User: How does this 90-residue minibinder sit on its target, holo-[acyl-carrier-protein] synthase from Trueperella?

Starting design: MDKERILRILEEVFGSERDREIALRLIRKAYERAKRNGDDPEEAFRRLRRRVRRKFQDDDWAVIRRALVIFGPEQMKRLFERVYEELKRA

Target: MRSRRVCSSTRRRASVRTDSTVFNTLAGGLGVDIVHIPAFAKQLQAPGTRFRSVFSATELRTARRRAGATGTLNHHLAARWAGKEAFIKAWSSALLGQPPAIEPDRVDFSEIQVLSDAYGRPYIHLTGTIASAFGTSRPAAVVSLSHDGDYAIAICQLKGES

This is the structural model for those sequences.
Amino acid sequence: MRSRRVCSSTRRRASVRTDSTVFNTLAGGLGVDIVHIPAFAKQLQAPGTRFRSVFSATELRTARRRAGATGTLNHHLAARWAGKEAFIKAWSSALLGQPPAIEPDRVDFSEIQVLSDAYGRPYIHLTGTIASAFGTSRPAAVVSLSHDGDYAIAICQLKGES
Amino acid sequence: MDKERILRILEEVFGSERDREIALRLIRKAYERAKRNGDDPEEAFRRLRRRVRRKFQDDDWAVIRRALVIFGPEQMKRLFERVYEELKRA
Repeated sequence: MRSRRVCSSTRRRASVRTDSTVFNTLAGGLGVDIVHIPAFAKQLQAPGTRFRSVFSATELRTARRRAGATGTLNHHLAARWAGKEAFIKAWSSALLGQPPAIEPDRVDFSEIQVLSDAYGRPYIHLTGTIASAFGTSRPAAVVSLSHDGDYAIAICQLKGES
Repeated sequence: MDKERILRILEEVFGSERDREIALRLIRKAYERAKRNGDDPEEAFRRLRRRVRRKFQDDDWAVIRRALVIFGPEQMKRLFERVYEELKRA
């Protein structure tokens, strides 16, 4: 009887927690973002803006090629910006309960490229620090883009691997 | 009047009225906390950035986060300090 218990209940859980892990495809990670295209266009042209530098050279070239003569460049860039944001949100949601993998204000968005395949399907291509932090142990990313009127929207899902 | 002057400052980086109203509300909260804590504007801005990091999924805080990405922390610090001074005069 030399030692005595200091606190009777500190180590024992009083109830079962059901939120500890997530293994299904829907819970792998999901992000959505919507962009108001006129507001986006103002930020592209604002004094001191770095907004063009959030796009890779490949992204800018592709957006210009798709835009044609009708002034649709802003909606193509806005959709890809929404795609980058949706990816970051999907990644954040896959880290539920844990700190972010990269500080949000240190993210280089040009490393989160929203590219198109030969058939115009969007996909995520990661480079640099983002690719290193995301790693190969993370679920694959799937992205879908749309626009209508003054808005562009993107949805990104990180497919779970069980 | 002071609100109108602040909103004109916010037009330099926020492209929609909705985003400017959200930014004003969040910066005002940061100012009021700084005032209670005795923080100078630089400390207040550092606290604002920490909240942006912790509030990553929050749609309102994303307004500030995107501006930090788009314009960089130095331009955003200067803008924050200008708004802070206007709030101080009120």

Advisor: Binder helix 4 lies against target Q43, F51, W81 and E85, while the preceding loop reaches target I88, K89 and S92. All structures and binding outcomes here are computed predictions, not measurements.

User: Round 1 is I70T/F71V. I70 touches target Q43 and F51, with a backbone hydrogen bond to target R50; F71 covers target A46, G48 and T49. Would these swaps tighten or loosen the grip?

Advisor: Loosen it greatly, by prediction, so the start remains the parent, the design each round builds on. No reliable pose emerges, perhaps because both side chains lose hydrophobic surface.

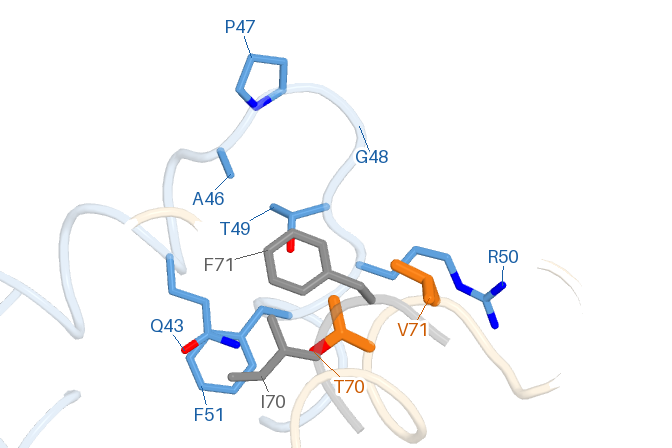
I70T/F71V near target Q43 and A46 through F51, with old side chains gray, new ones orange and target residues blue. Throughout, dashed lines are the polar contacts of just the one model drawn; the text goes by what most predictions agree on, which may be fewer bonds.

User: Does F71A alone, removing the ring from that target loop, improve affinity?

Advisor: No, predicted affinity drops sharply. A71 only grazes target R50, the pose shifts, and binder V13 and I70 lose their backbone hydrogen bonds. The ring probably anchors the pose.

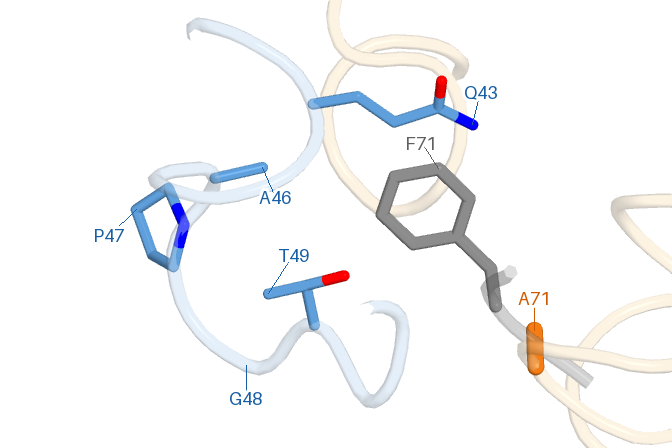
F71A beside target Q43 and A46 through T49.

User: Does F71Y, keeping a ring there, make the binder stick better?

Advisor: No, modelled binding worsens. Y71 hydrogen-bonds to target T49 and R50, but the binder moves and loses its I70 backbone bond. The new polar contacts apparently cannot repay the lost fit.

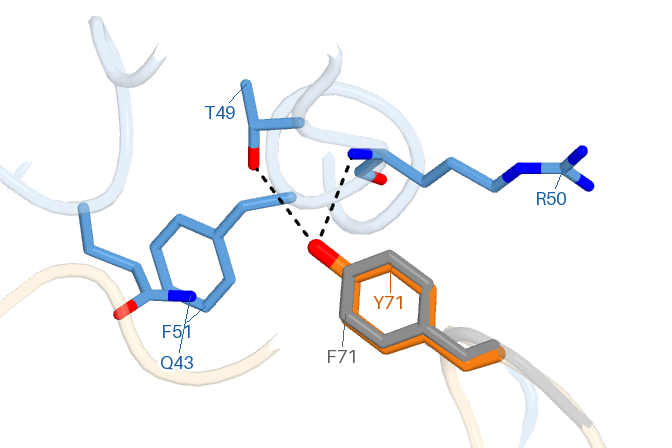
F71Y near target T49 and R50, with the old binder laid onto the new pose.

User: Binder G72, in a loop, brushes target R50. How does binding shift with G72L?

Advisor: Far downward in the prediction, with no dependable pose. The turn between helices may need glycine's backbone freedom.

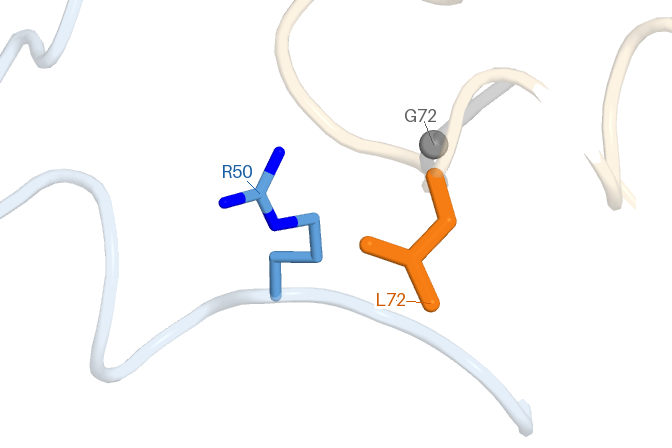
G72L beside target R50.

User: What is the expected affinity change for R49V/F56W/Q57E/F71L? R49 pairs with target D105, F56 touches target I88 and P104, Q57 hydrogen-bonds to target K89 and S92, and F71 covers the target loop.

Advisor: A large decrease, with no convincing placement. Losing F71 is a plausible cause, though any of the swaps could contribute.

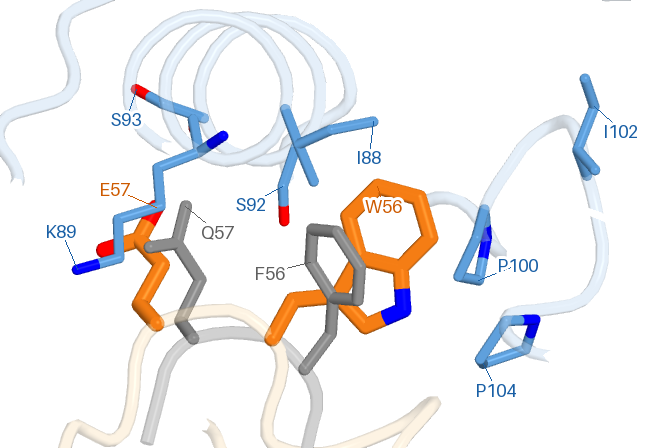
F56W/Q57E near target I88, K89, S92 and P104.

User: Would Q57F, giving up those hydrogen bonds to target K89 and S92, tighten or loosen the grip?

Advisor: Tighten it, the prediction says, and this becomes the parent. F57 rests against target I88, K89 and S92, although binder R49 and R53 lose their salt bridges. Isoleucine and lysine's hydrocarbon stem likely make a good bed for a ring.

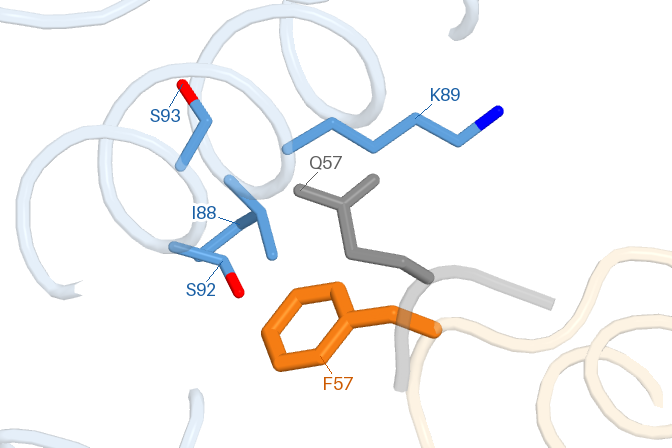
Q57F beside target I88, K89, S92 and S93.

User: Does V13S/R20E/F71V/P73W improve affinity? V13's backbone bonds to target Q43, R20 lies near like-charged target K42, F71 covers the target loop, and P73 skims target R50.

Advisor: No, computed affinity drops steeply, and the pose is uncertain. Removing the F71 ring is again suspect, but is not isolated here.

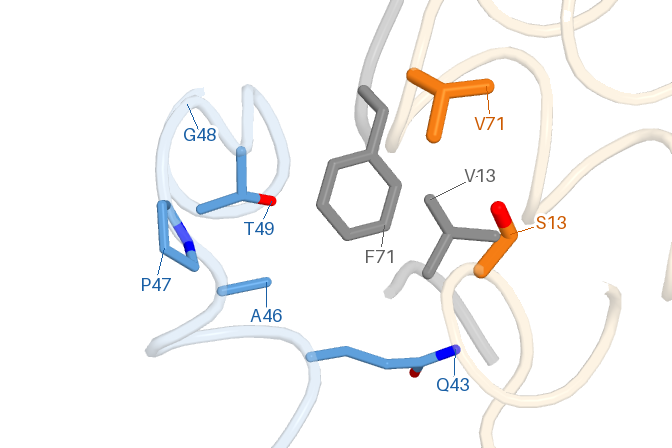
V13S/F71V near target Q43 and A46 through T49.

User: F56 now touches target P104, and I70 still meets target Q43, R50 and F51. Does F56V/I70L make the binder stick better?

Advisor: Yes, predicted binding improves, and both swaps join the parent. V56 leans on target K89, L70 keeps the old contacts, and binder R66 gains target F40 and a hydrogen bond to target Q43. The binder may seat more snugly, though neither swap can be credited alone.

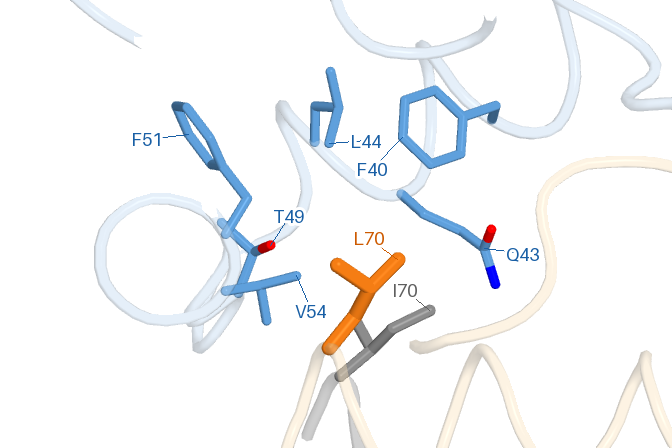
I70L among target F40, Q43, F51 and V54.

User: P73, in helix 5, now has no lasting target contact. How does binding shift with P73R?

Advisor: It hardly shifts in the model, so the parent stays. R73 finds no steady partner either, and binder D59 loses a salt bridge to target K89 at little apparent cost.

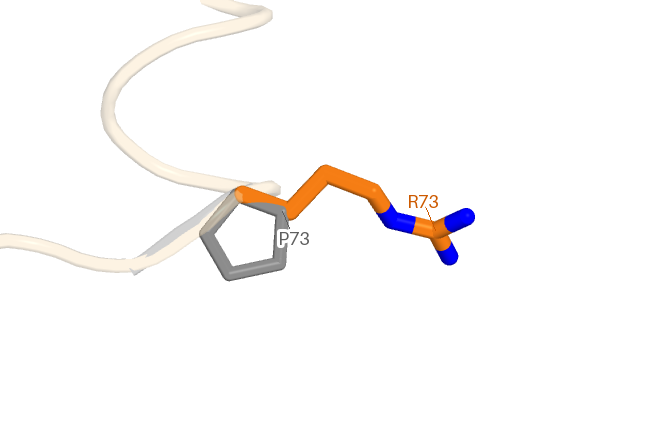
P73R, with no target residue close enough to draw.

User: What change is expected for D19W/R66L? D19 grazes target A39; R66 lies on target F40 and W81 and bonds to target Q43.

Advisor: A large decrease in affinity, without a trustworthy pose. Leucine cannot supply arginine's side-chain hydrogen bond and tryptophan may crowd the edge, so either could be responsible.

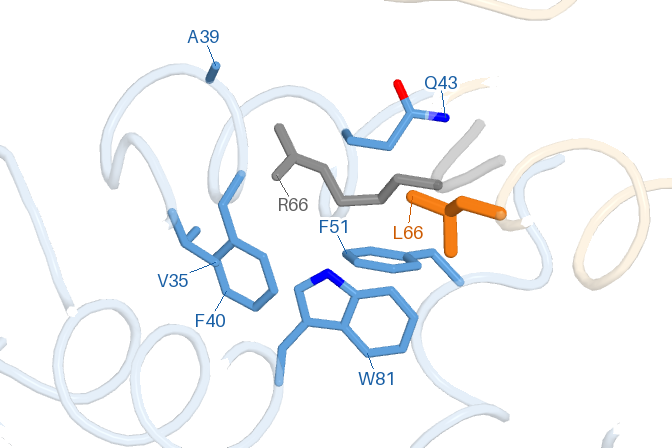
R66L near target F40, Q43 and W81.

User: Would D59S/A67S/L70F/F71Y, all in helix 4, tighten or loosen the grip? D59 pairs with target K89, A67 brushes target Q43, L70 meets target Q43 and F51, and F71 covers target Q43 and the adjoining loop.

Advisor: Loosen it considerably, as modelled. The salt bridge goes, yet S67 bonds to target Q43, F70 reaches target F40, L44, F51, V54 and W81, and Y71 stays on the loop. These contacts do not readily explain so large a loss.

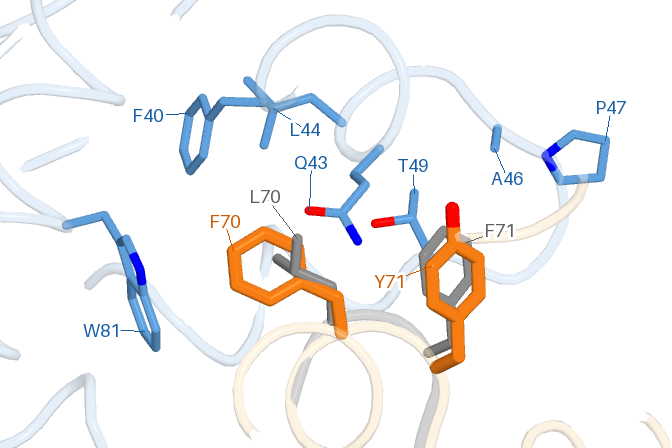
L70F/F71Y near target F40, L44, A46, T49 and W81.

User: Binder loop residue F14 only skims target Q43. Does F14M improve affinity?

Advisor: No, predicted affinity is steady, and the parent is kept. M14 skims the same residue, suggesting that this side chain adds little to the interface.

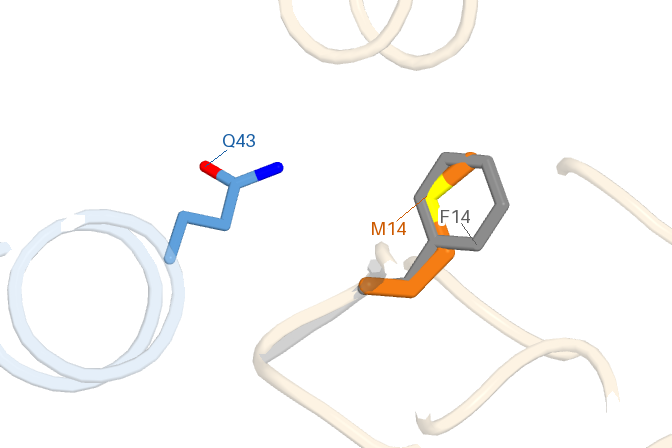
F14M beside target Q43.

User: Does R53M/R54A/P73R/K88R make the binder stick better? R53, in helix 3, lies against target P104 and D105; the others have no stable contact.

Advisor: Yes, computed binding improves, making this the parent. M53 keeps those contacts, A54 meets target P104, and R88 stays clear. R73 forms a salt bridge and a hydrogen bond with target D105, and binder R50 pairs with target E103. Nonpolar side chains may suit the proline while arginines serve the flanking acids, but no single swap earns the credit; P73R alone was neutral.

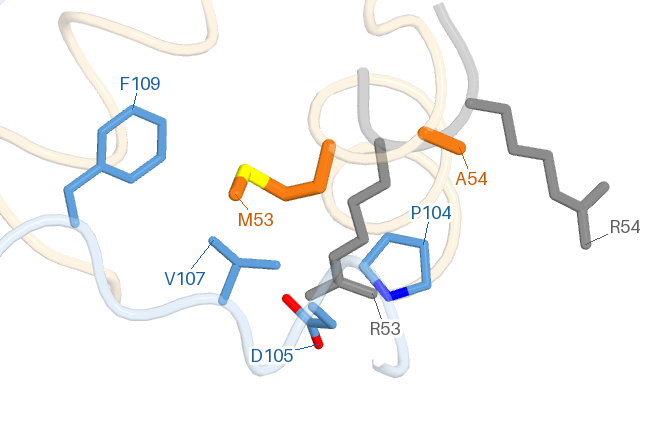
R53M/R54A near target P104, D105, V107 and F109.

User: Binder loop residue G15 lightly touches target A39, K42 and Q43. How does binding shift with G15E?

Advisor: Downward, by prediction. E15 presses on target A39 and K42 without forming a salt bridge. Glycine's small size or flexibility may matter here.

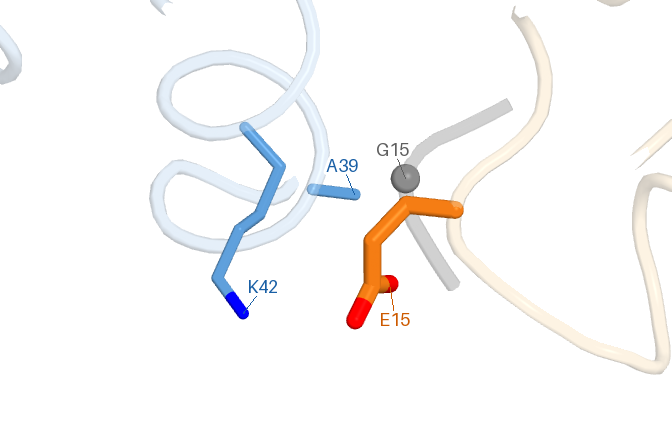
G15E beside target A39 and K42.

User: V56 contacts target I88 and K89, and A67 brushes target Q43. What is the expected affinity change for V56A/A67M?

Advisor: A large decrease. A56 touches target P104 instead, M67 meets target Q43, and binder V13, R50 and A54 lose contacts. Less bulk at one site and more at the other may upset the fit.

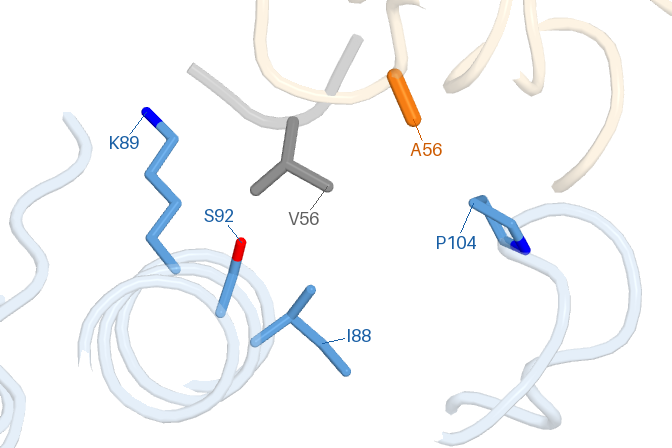
V56A near target I88, K89, S92 and P104.

User: Would G15W/R65D tighten or loosen the grip? G15 grazes target A39, K42 and Q43; R65 pairs with target E85 and touches target F109.

Advisor: Loosen it drastically in the model, leaving no credible pose. Aspartate would likely repel target E85, and tryptophan may not fit where glycine does.

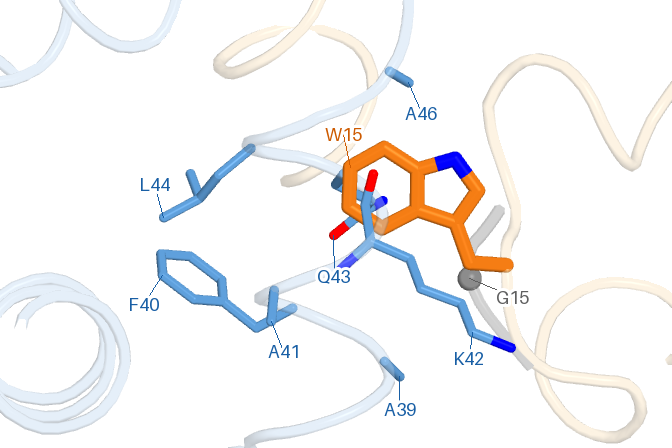
G15W near target A39, K42 and Q43, with the variant laid onto the parent's pose.

User: Does R20Q/V56M/F57H/R66K improve affinity? R20 has no steady partner, V56 and F57 together cover target I88, K89, S92 and S93, and R66 holds target F40, Q43 and W81.

Advisor: No, predicted affinity drops. Q20 stays free, M56 touches target I88 and S92, and K66 pairs with target D33 but lacks the bond to target Q43. H57 scarcely reaches its patch. The changes at 57 and 66 are plausible, unseparated causes.

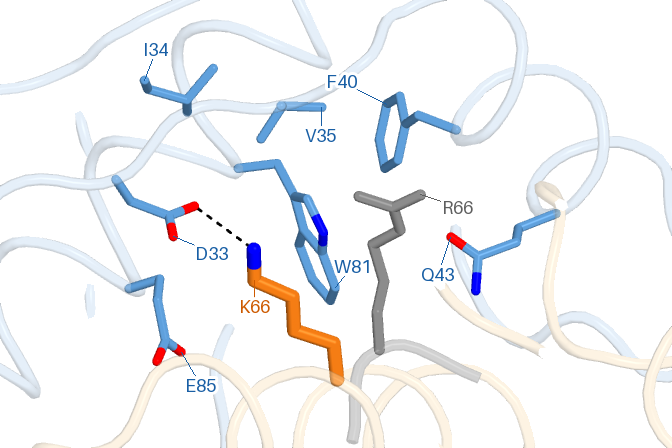
R66K among target D33, F40, Q43, W81 and E85.

User: Which design comes out best?

Advisor: The round 13 design, R53M/R54A/F56V/Q57F/I70L/P73R/K88R, is predicted to bind far better than the start, with a confidently modelled interface.

Its sequence: MDKERILRILEEVFGSERDREIALRLIRKAYERAKRNGDDPEEAFRRLRRRVMAKVFDDDWAVIRRALVLFGREQMKRLFERVYEELRRA

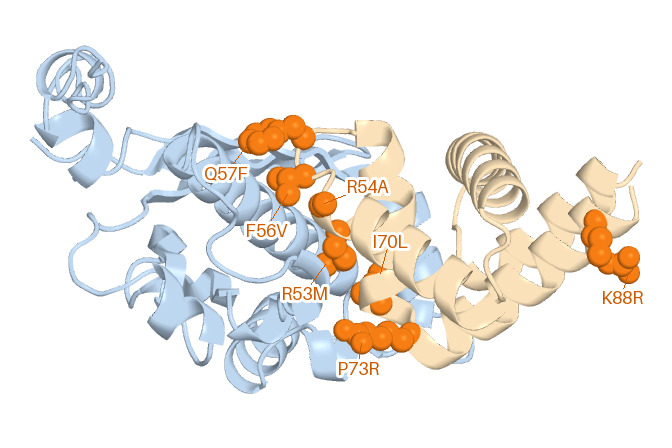
The final complex, with the target pale blue, the binder pale orange and side chains that differ from the start as orange spheres.

User: What does this target want from a binder?

Advisor: The predictions favor a hydrophobic center on helix 4: binder V69 and L70 against target F40, F51, V54 and W81, and phenylalanine at 71 on the target's A46 to T49 loop. A second phenylalanine at binder 57, beside V56, suits the patch around target K89, while binder M53 and A54 cover target P104.

Around these, the favored design uses arginines: binder R65 to target E85, R66 to target Q43, R50 to target E103, and R49 and R73 to target D105.

The predictions argue against replacing binder F71, even with tyrosine, or adding bulk at G15 or G72. Replacing binder R65 or R66 and enlarging A67 also look risky, though those swaps appear only in combinations.